# Mutations in a minibinder modelled against a Sphingomonadaceae recombinase

## The starting design

The starting design was an 87-residue minibinder that lay against a Sphingomonadaceae recombinase, or possibly one domain of it, through its second and third helices. All structures and binding effects described here were computed, not measured.

Target sequence: MPTAAVRRYWDWLPSVCVLCGGEAVIHHIMHVNYQRISKDDWLVAPLCPQHHNMGNDSVHALGGERPFLARHGVDLVHWSILNRHKYEIGR

Starting binder sequence: GIEERGEAVAESSLAKLEEARDLPVEELTDVYVRLRDTALAQFAQIGAEEVPPGDEEARLALMTLMVEAHTRLYDRFRELLAEAKAR

Here is the predicted structure of the unmutated complex.
Amino acid sequence: MPTAAVRRYWDWLPSVCVLCGGEAVIHHIMHVNYQRISKDDWLVAPLCPQHHNMGNDSVHALGGERPFLARHGVDLVHWSILNRHKYEIGR
Amino acid sequence: GIEERGEAVAESSLAKLEEARDLPVEELTDVYVRLRDTALAQFAQIGAEEVPPGDEEARLALMTLMVEAHTRLYDRFRELLAEAKAR
């Protein structure tokens, strides 16, 4: 269960899929520096179920953010870092 | 200062990405990811060495430099990726 601070951050984020604009859930970044990481509630991006885990082109089906980037041209790690920074400077 | 060190990281990363410009999609993507993650680690090191604990202004300034460097690298990567896919 996320902390109140994390909940406020997730509520501030766009609620639509980074790729398609459809209704989204929170995706936790899976890999940084070629390593699988523990879930970090501050390193997230919104994805619809198709692009999160249900579609053949989802981040889970493709095997992580690197193949997702190659397929779609979207860097979910960059997205998560950029939006965390925007949140911190805009509060 | 952090500005000079941050710009050096950004420029080095971009130069290395340019060396990979003719690689196929998968190899180009691997180079970009490696450069991105190396740059993030270098900014973390700058923070540990140059930003005093509790200096919020310096911390935010370093984060701005990091995000700007990462965005420059990512924007260039997307251009190169589009070129690679068009071949």
């Amino acid at each position: 269960m996320p902390t109140a601070a994390v909940r406020r951050y997730w509520d501030w984020l766009p609620s639509v899929c980074v790729l398609c604009g459809g209704e989204a859930v929170i995706h936790h970044i899976m890999h940084v520096n070629y390593q699988r990481i523990s879930k970090d509630d501050w390193l997230v991006a919104p994805l619809c179920p198709q692009h999160h885990n249900m579609g053949n082109d989802s981040v889970h089906a493709l095997g992580g953010e690197r193949p997702f980037l190659a397929r779609h041209g979207v860097d979910l790690v960059h997205w998560s870092i950029l939006n965390r920074h925007k949140y911190e400077i805009g509060r | 200062g952090i500005e000079e060190r941050g710009e050096a990281v950004a420029e080095s990363s971009l130069a290395k990405l340019e060396e990979a410009r003719d690689l196929p999609v998968e190899e180009l993507t691997d180079v970009y990811v490696r450069l991105r993650d190396t740059a993030l680690a270098q900014f973390a090191q700058i923070g540990a060495e140059e930003v005093p604990p509790g200096d919020e202004e310096a911390r935010l300034a370093l984060m701005t430099l990091m995000v700007e460097a990462h965005t420059r690298l990512y924007d260039r990567f997307r251009e190169l990726l589009a070129e690679a896919k068009a071949r």

On binder helix 2, D30 and R36 formed salt bridges with target R66 and D75, respectively, while V33, R34 and D37 met the target loop carrying N33 and Y34. Helix 3 followed the target helix bearing H78, L82, H85 and E88, and binder Y74 hydrogen-bonded to the loop just before it. Each mutant was made from, and compared with, the best design up to that point, called the working design.

## H70D

H70D was predicted to boost binding and became the working design. On binder helix 3, the histidine had rested against target H78, whereas aspartate hydrogen-bonded to it, and binder T64 gained contact with target H85. A smaller polar side chain probably fitted better beside the H78 ring.

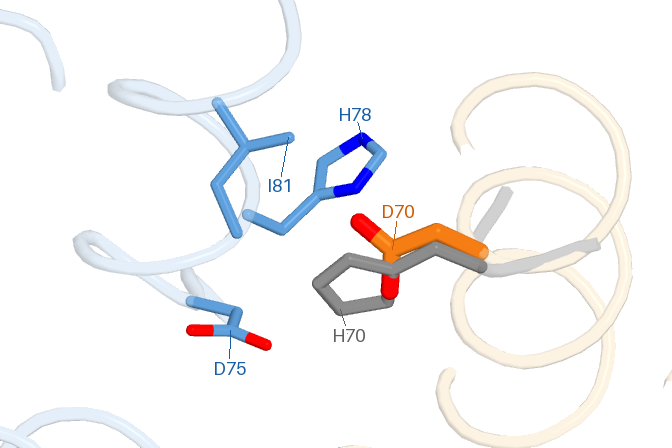
H70D beside target D75, H78 and I81, with the old side chain gray, the new one orange and target residues blue. Dashes in these pictures mark polar contacts in a single prediction; the text goes by what most predictions agree on, which may be fewer bonds.

## E57A

With E57A, predicted binding was unchanged, and the mutation was not kept. Neither side chain at this helix 3 position engaged the target consistently, so the lost charge apparently mattered little.

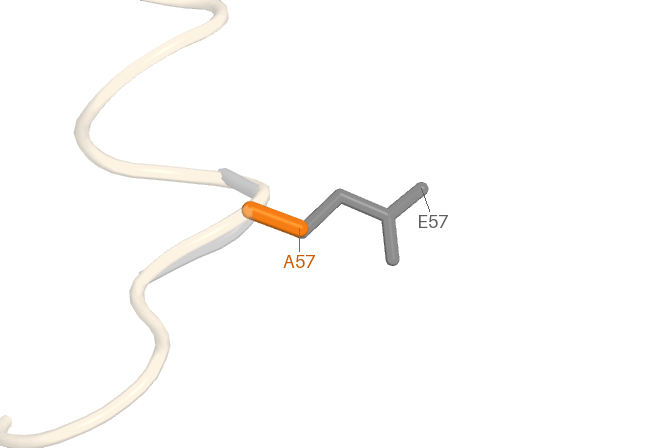
Close-up of E57A, with no target residue near enough to draw.

## A58M

A58M performed about as well as the working design in silico and was set aside. Like alanine, the longer methionine found no lasting target partner from this part of helix 3.

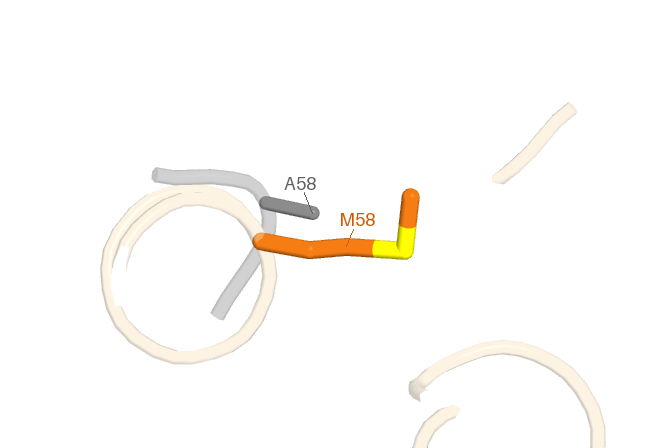
Close-up of A58M, with no target residue within drawing range.

## L60N

L60N had no clear effect on predicted binding and was not retained. On helix 3, leucine had only grazed target E88, while asparagine settled against target I89. That gain may have been offset nearby, where binder R59 and M63 lost hold of E88 and T64 lost its packing against target H85.

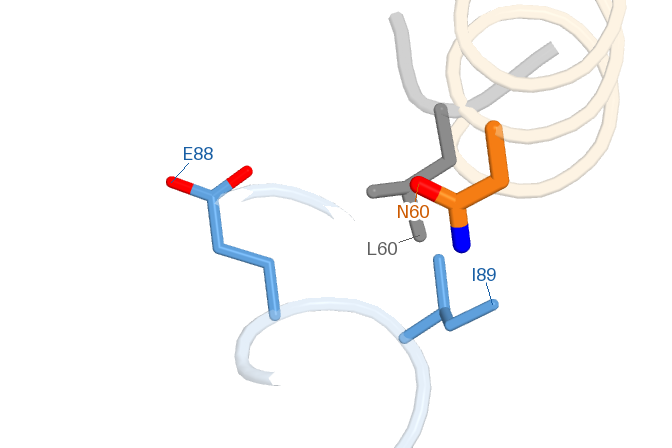
L60N near target E88 and I89.

## L60R

L60R was predicted to diminish binding, so leucine stayed. Arginine merely brushed target H85 and I89 and formed no salt bridge with nearby E88. Binder M63 and T64 lost the same packing as with asparagine, this time without a firm replacement contact.

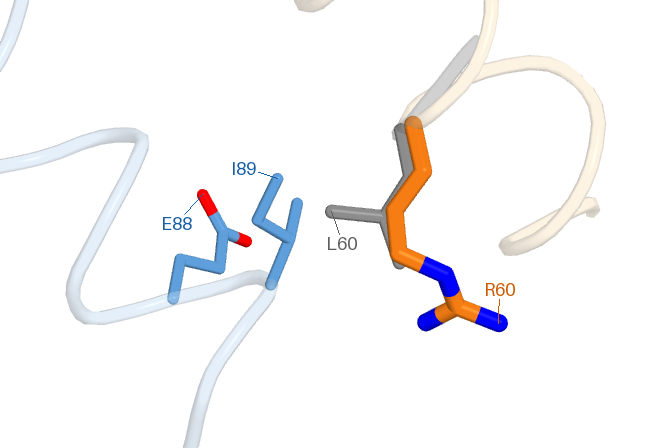
L60R alongside target E88 and I89.

## D30W/V33F/D37Q

The triple mutant D30W/V33F/D37Q underperformed badly in silico and was discarded. On helix 2, D30 had paired with target R66 and made a backbone hydrogen bond with Y34, V33 had leaned on Y34, and D37 had bonded to the target N33 backbone. The mutant could not be placed reliably. Added aromatic bulk and lost acidic groups were both plausible causes, but no single mutation could be blamed.

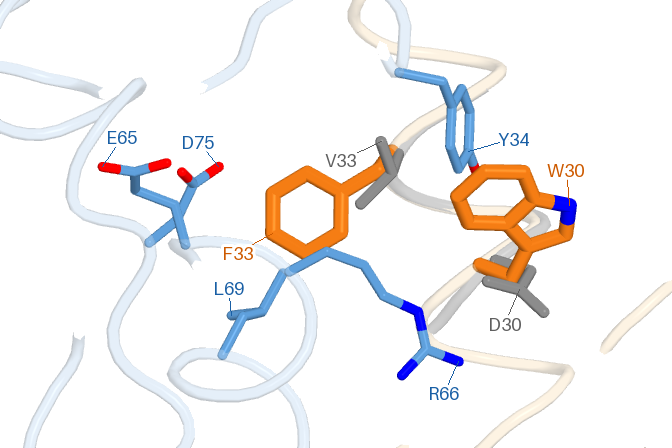
D30W and V33F laid onto the earlier design's pose, near target Y34, R66 and L69.

## R36G

Predicted binding was sharply reduced by R36G, which was rejected. The helix 2 arginine had formed a salt bridge with target D75 and lain against V77; with glycine, no dependable binding arrangement emerged. Glycine can supply neither interaction and may also have loosened the helix.

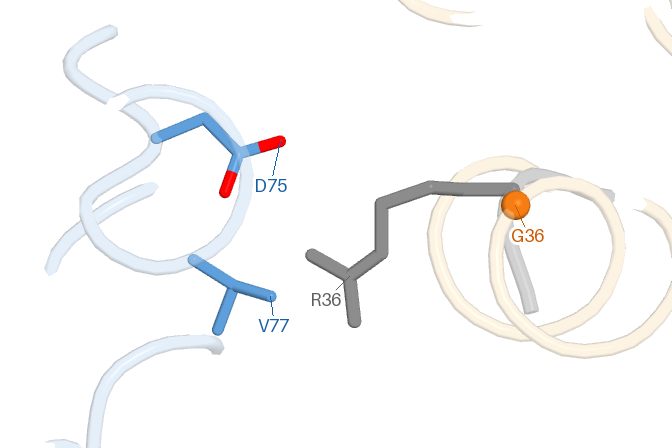
R36G opposite target D75 and V77.

## E26K

E26K underperformed in silico and was dropped. In the working design, this helix 2 glutamate formed a salt bridge with target R66, whereas lysine made no persistent contact. Reversing the charge presumably removed an attraction to the arginine.

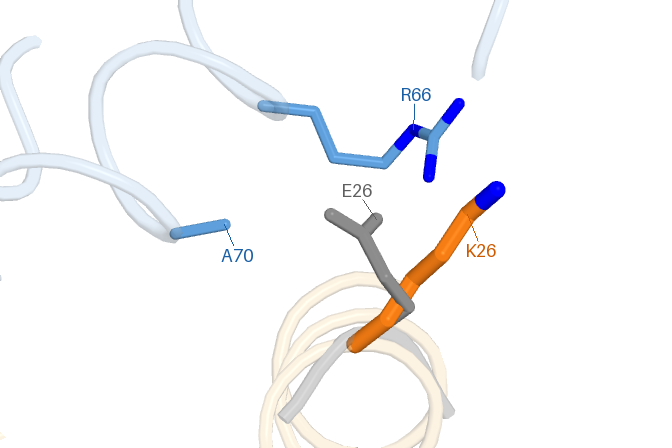
E26K near target R66 and A70.

## L60K

Predicted binding fell with L60K, and leucine was again retained. Where leucine had skimmed target E88, lysine lightly touched H85, E88 and I89 without forming a salt bridge, and binder T64 lost its packing against H85. Together with L60R and the neutral L60N, this suggested that long, positive side chains suited the site poorly despite the neighboring acid.

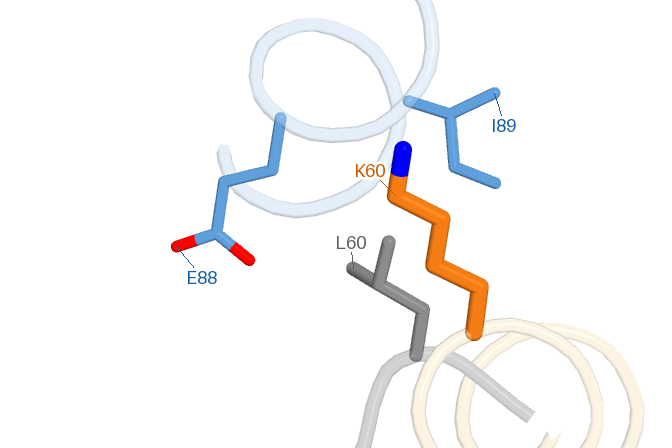
L60K next to target E88 and I89.

## Y74E

Y74E was predicted to diminish binding and was not carried forward. The helix 3 tyrosine had hydrogen-bonded to the backbone of target G73 and D75 and nestled against D75 and H78. Glutamate kept only the D75 contacts. Binder L60 reached target I89, but binder D30 and D37 lost their hydrogen bonds to target Y34 and N33. The aromatic ring probably helped seat the whole binder, and an acid was a poor match for D75.

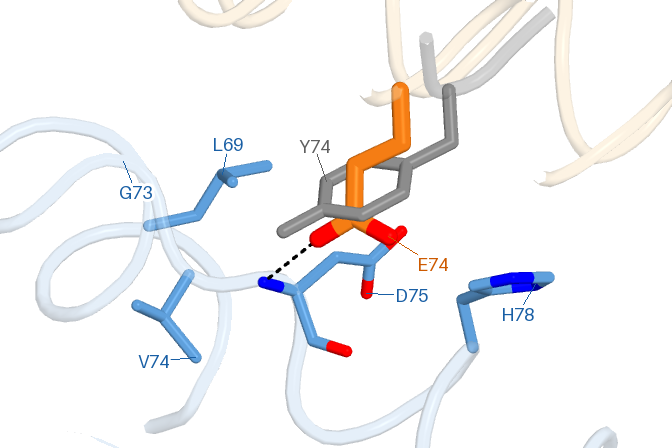
Y74E among target L69, G73, V74, D75 and H78.

## M66I

M66I caused a large drop in predicted binding and was discarded. On helix 3, methionine had only a glancing contact with target I81. Isoleucine instead pressed against target H85, and binder T64 lost both its hydrogen bond and its packing there. The stiffer, branched side chain may have disturbed the fit around H85, although the contacts did not fully explain so large a loss.

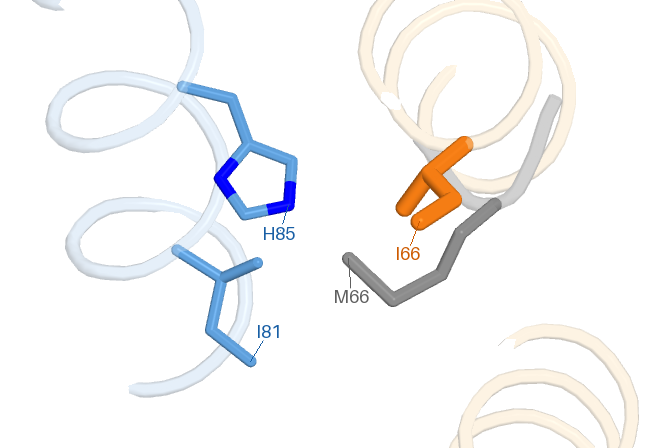
M66I near target I81 and H85.

## D70S

D70S outperformed the working design in silico and replaced it. Serine preserved the hydrogen bond to target H78, and neighboring binder T71 now bonded to H78 too, although T64 lost its packing against target H85. A negative charge was evidently unnecessary, and the smaller side chain may have let T71 approach.

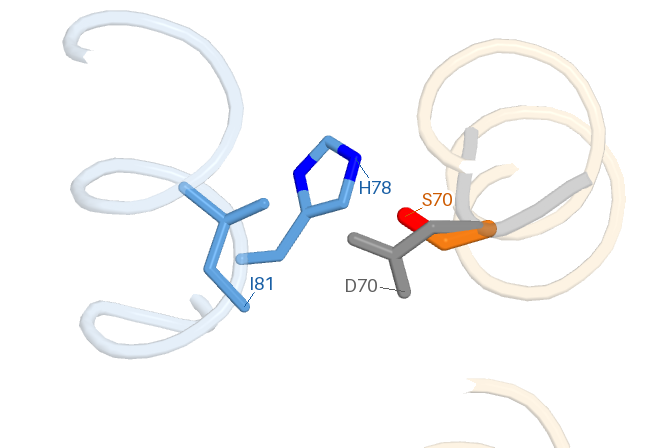
D70S beside target H78 and I81.

## M63W

Predicted binding was essentially unchanged by M63W, so methionine remained. Tryptophan kept this helix 3 position's contacts with target H85 and E88 and extended to R84, while binder T64 regained its packing against H85. However, binder R59 lost its salt bridge to E88, and R36 its packing against target D75. These changes appeared to cancel.

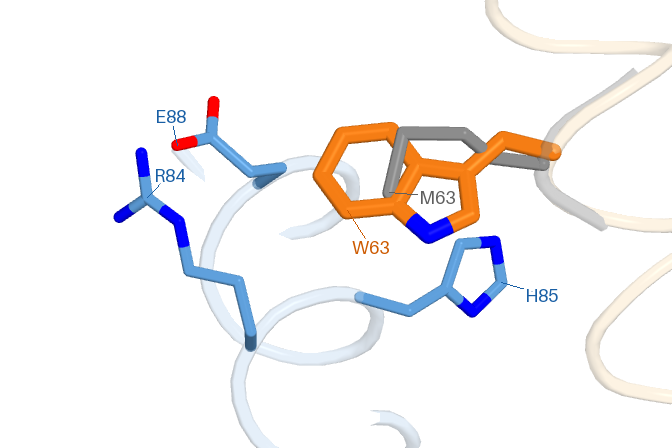
M63W against target R84, H85 and E88.

## R36M/V67A/S70F

R36M/V67A/S70F was predicted to diminish binding severely and was rejected. The mutations removed the charge paired with target D75, shortened a side chain lying against H85, and replaced a hydrogen-bond partner of H78 with a bulky ring. The mutant's position on the target was too uncertain to interpret. R36G made the lost arginine a suspect, but the effects could not be separated.

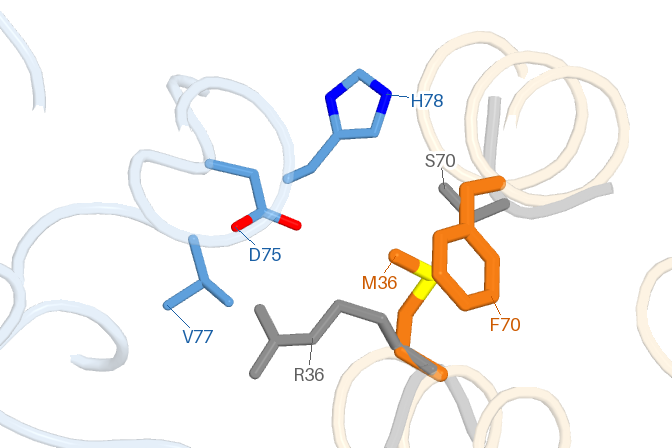
R36M and S70F near target D75, V77 and H78.

## A61E/S70N/E83R

Predicted binding was improved by A61E/S70N/E83R, which became the working design. All three sites lay on helix 3. Positions 61 and 83 had no consistent target contact before or after, and N70 only brushed target H78, to which serine had hydrogen-bonded. Elsewhere, binder T64 gained a backbone hydrogen bond with target H85, M66 closed on I81, and V67 reached L82. The helix may have seated more snugly, but no individual mutation could be credited.

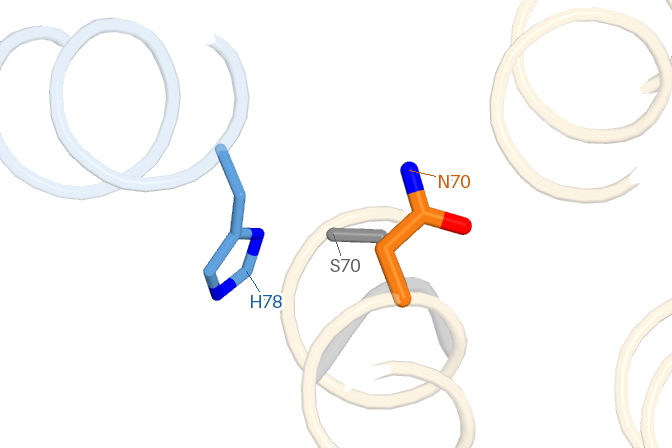
S70N beside target H78.

## R36K

R36K roughly matched the working design in silico and was not adopted. Lysine kept the salt bridge to target D75 but lost the V77 contact. Binder L40 and M66 withdrew from target I81, D37 rearranged its hydrogen bond to target N33, and binder E56 approached the like-charged target E88. Preserving the positive charge apparently sufficed despite these shifts.

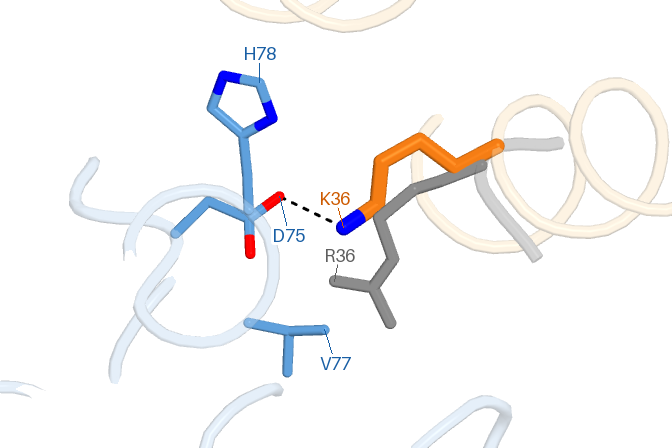
R36K facing target D75, V77 and H78.

## R36I

With R36I, predicted binding was reduced, and arginine was kept. Isoleucine could not form the salt bridge and only grazed target R66 and D75. Binder V33 gained contact with R66, but D30 lost its salt bridge there, D37 its bond to the target N33 backbone, and L40 its contact with I81. Across the variants at position 36, positive charge appeared to be what mattered most.

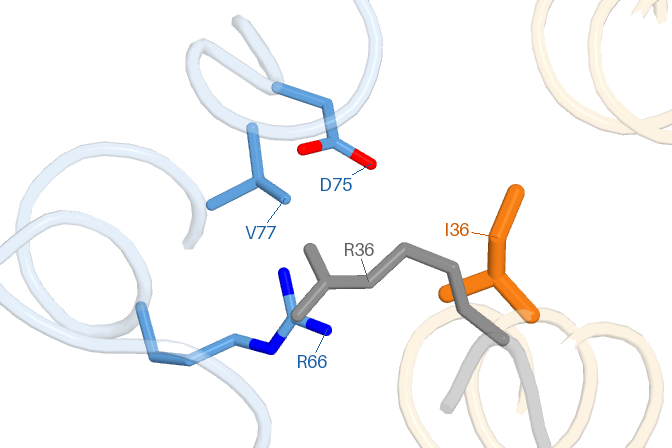
R36I near target R66, D75 and V77.

## The final design

The best design overall carried A61E/H70N/E83R, having reached N70 by way of aspartate and serine. It far outperformed the starting design in silico, and its interface was modelled with confidence.

Final binder sequence: GIEERGEAVAESSLAKLEEARDLPVEELTDVYVRLRDTALAQFAQIGAEEVPPGDEEARLELMTLMVEANTRLYDRFRELLARAKAR

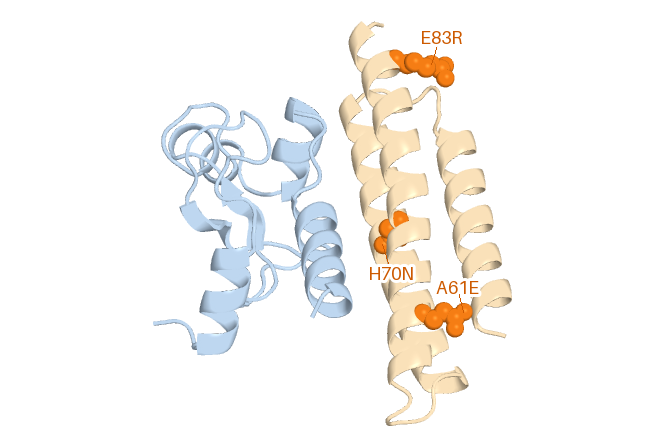
The final complex, with the target pale blue, the binder pale orange and side chains differing from the start as orange spheres.

## What the predictions favored

On binder helix 2, the predictions favored charge complementarity: arginine or lysine at 36 opposite target D75, and glutamate over lysine at 26 near target R66. Binder D30, V33 and D37 held target R66, Y34 and N33, though they were tested only together.

On helix 3, they favored tyrosine at 74 against the target G73–D75 loop, and a small polar residue at 70 beside target H78, with no strict need for a direct hydrogen bond. Flexible methionine suited position 66 near target I81, while binder T64 and V67 lay against target H85. Positions 57, 58 and 63 tolerated the substitutions tried, without gain.

The changes to avoid, by these predictions, were removing the charge at 36, reversing it at 26, and introducing glutamate at 74, isoleucine at 66, or arginine or lysine at 60. Aromatic residues at 30, 33 and 70 warranted caution, having appeared only in combinations that fared very poorly.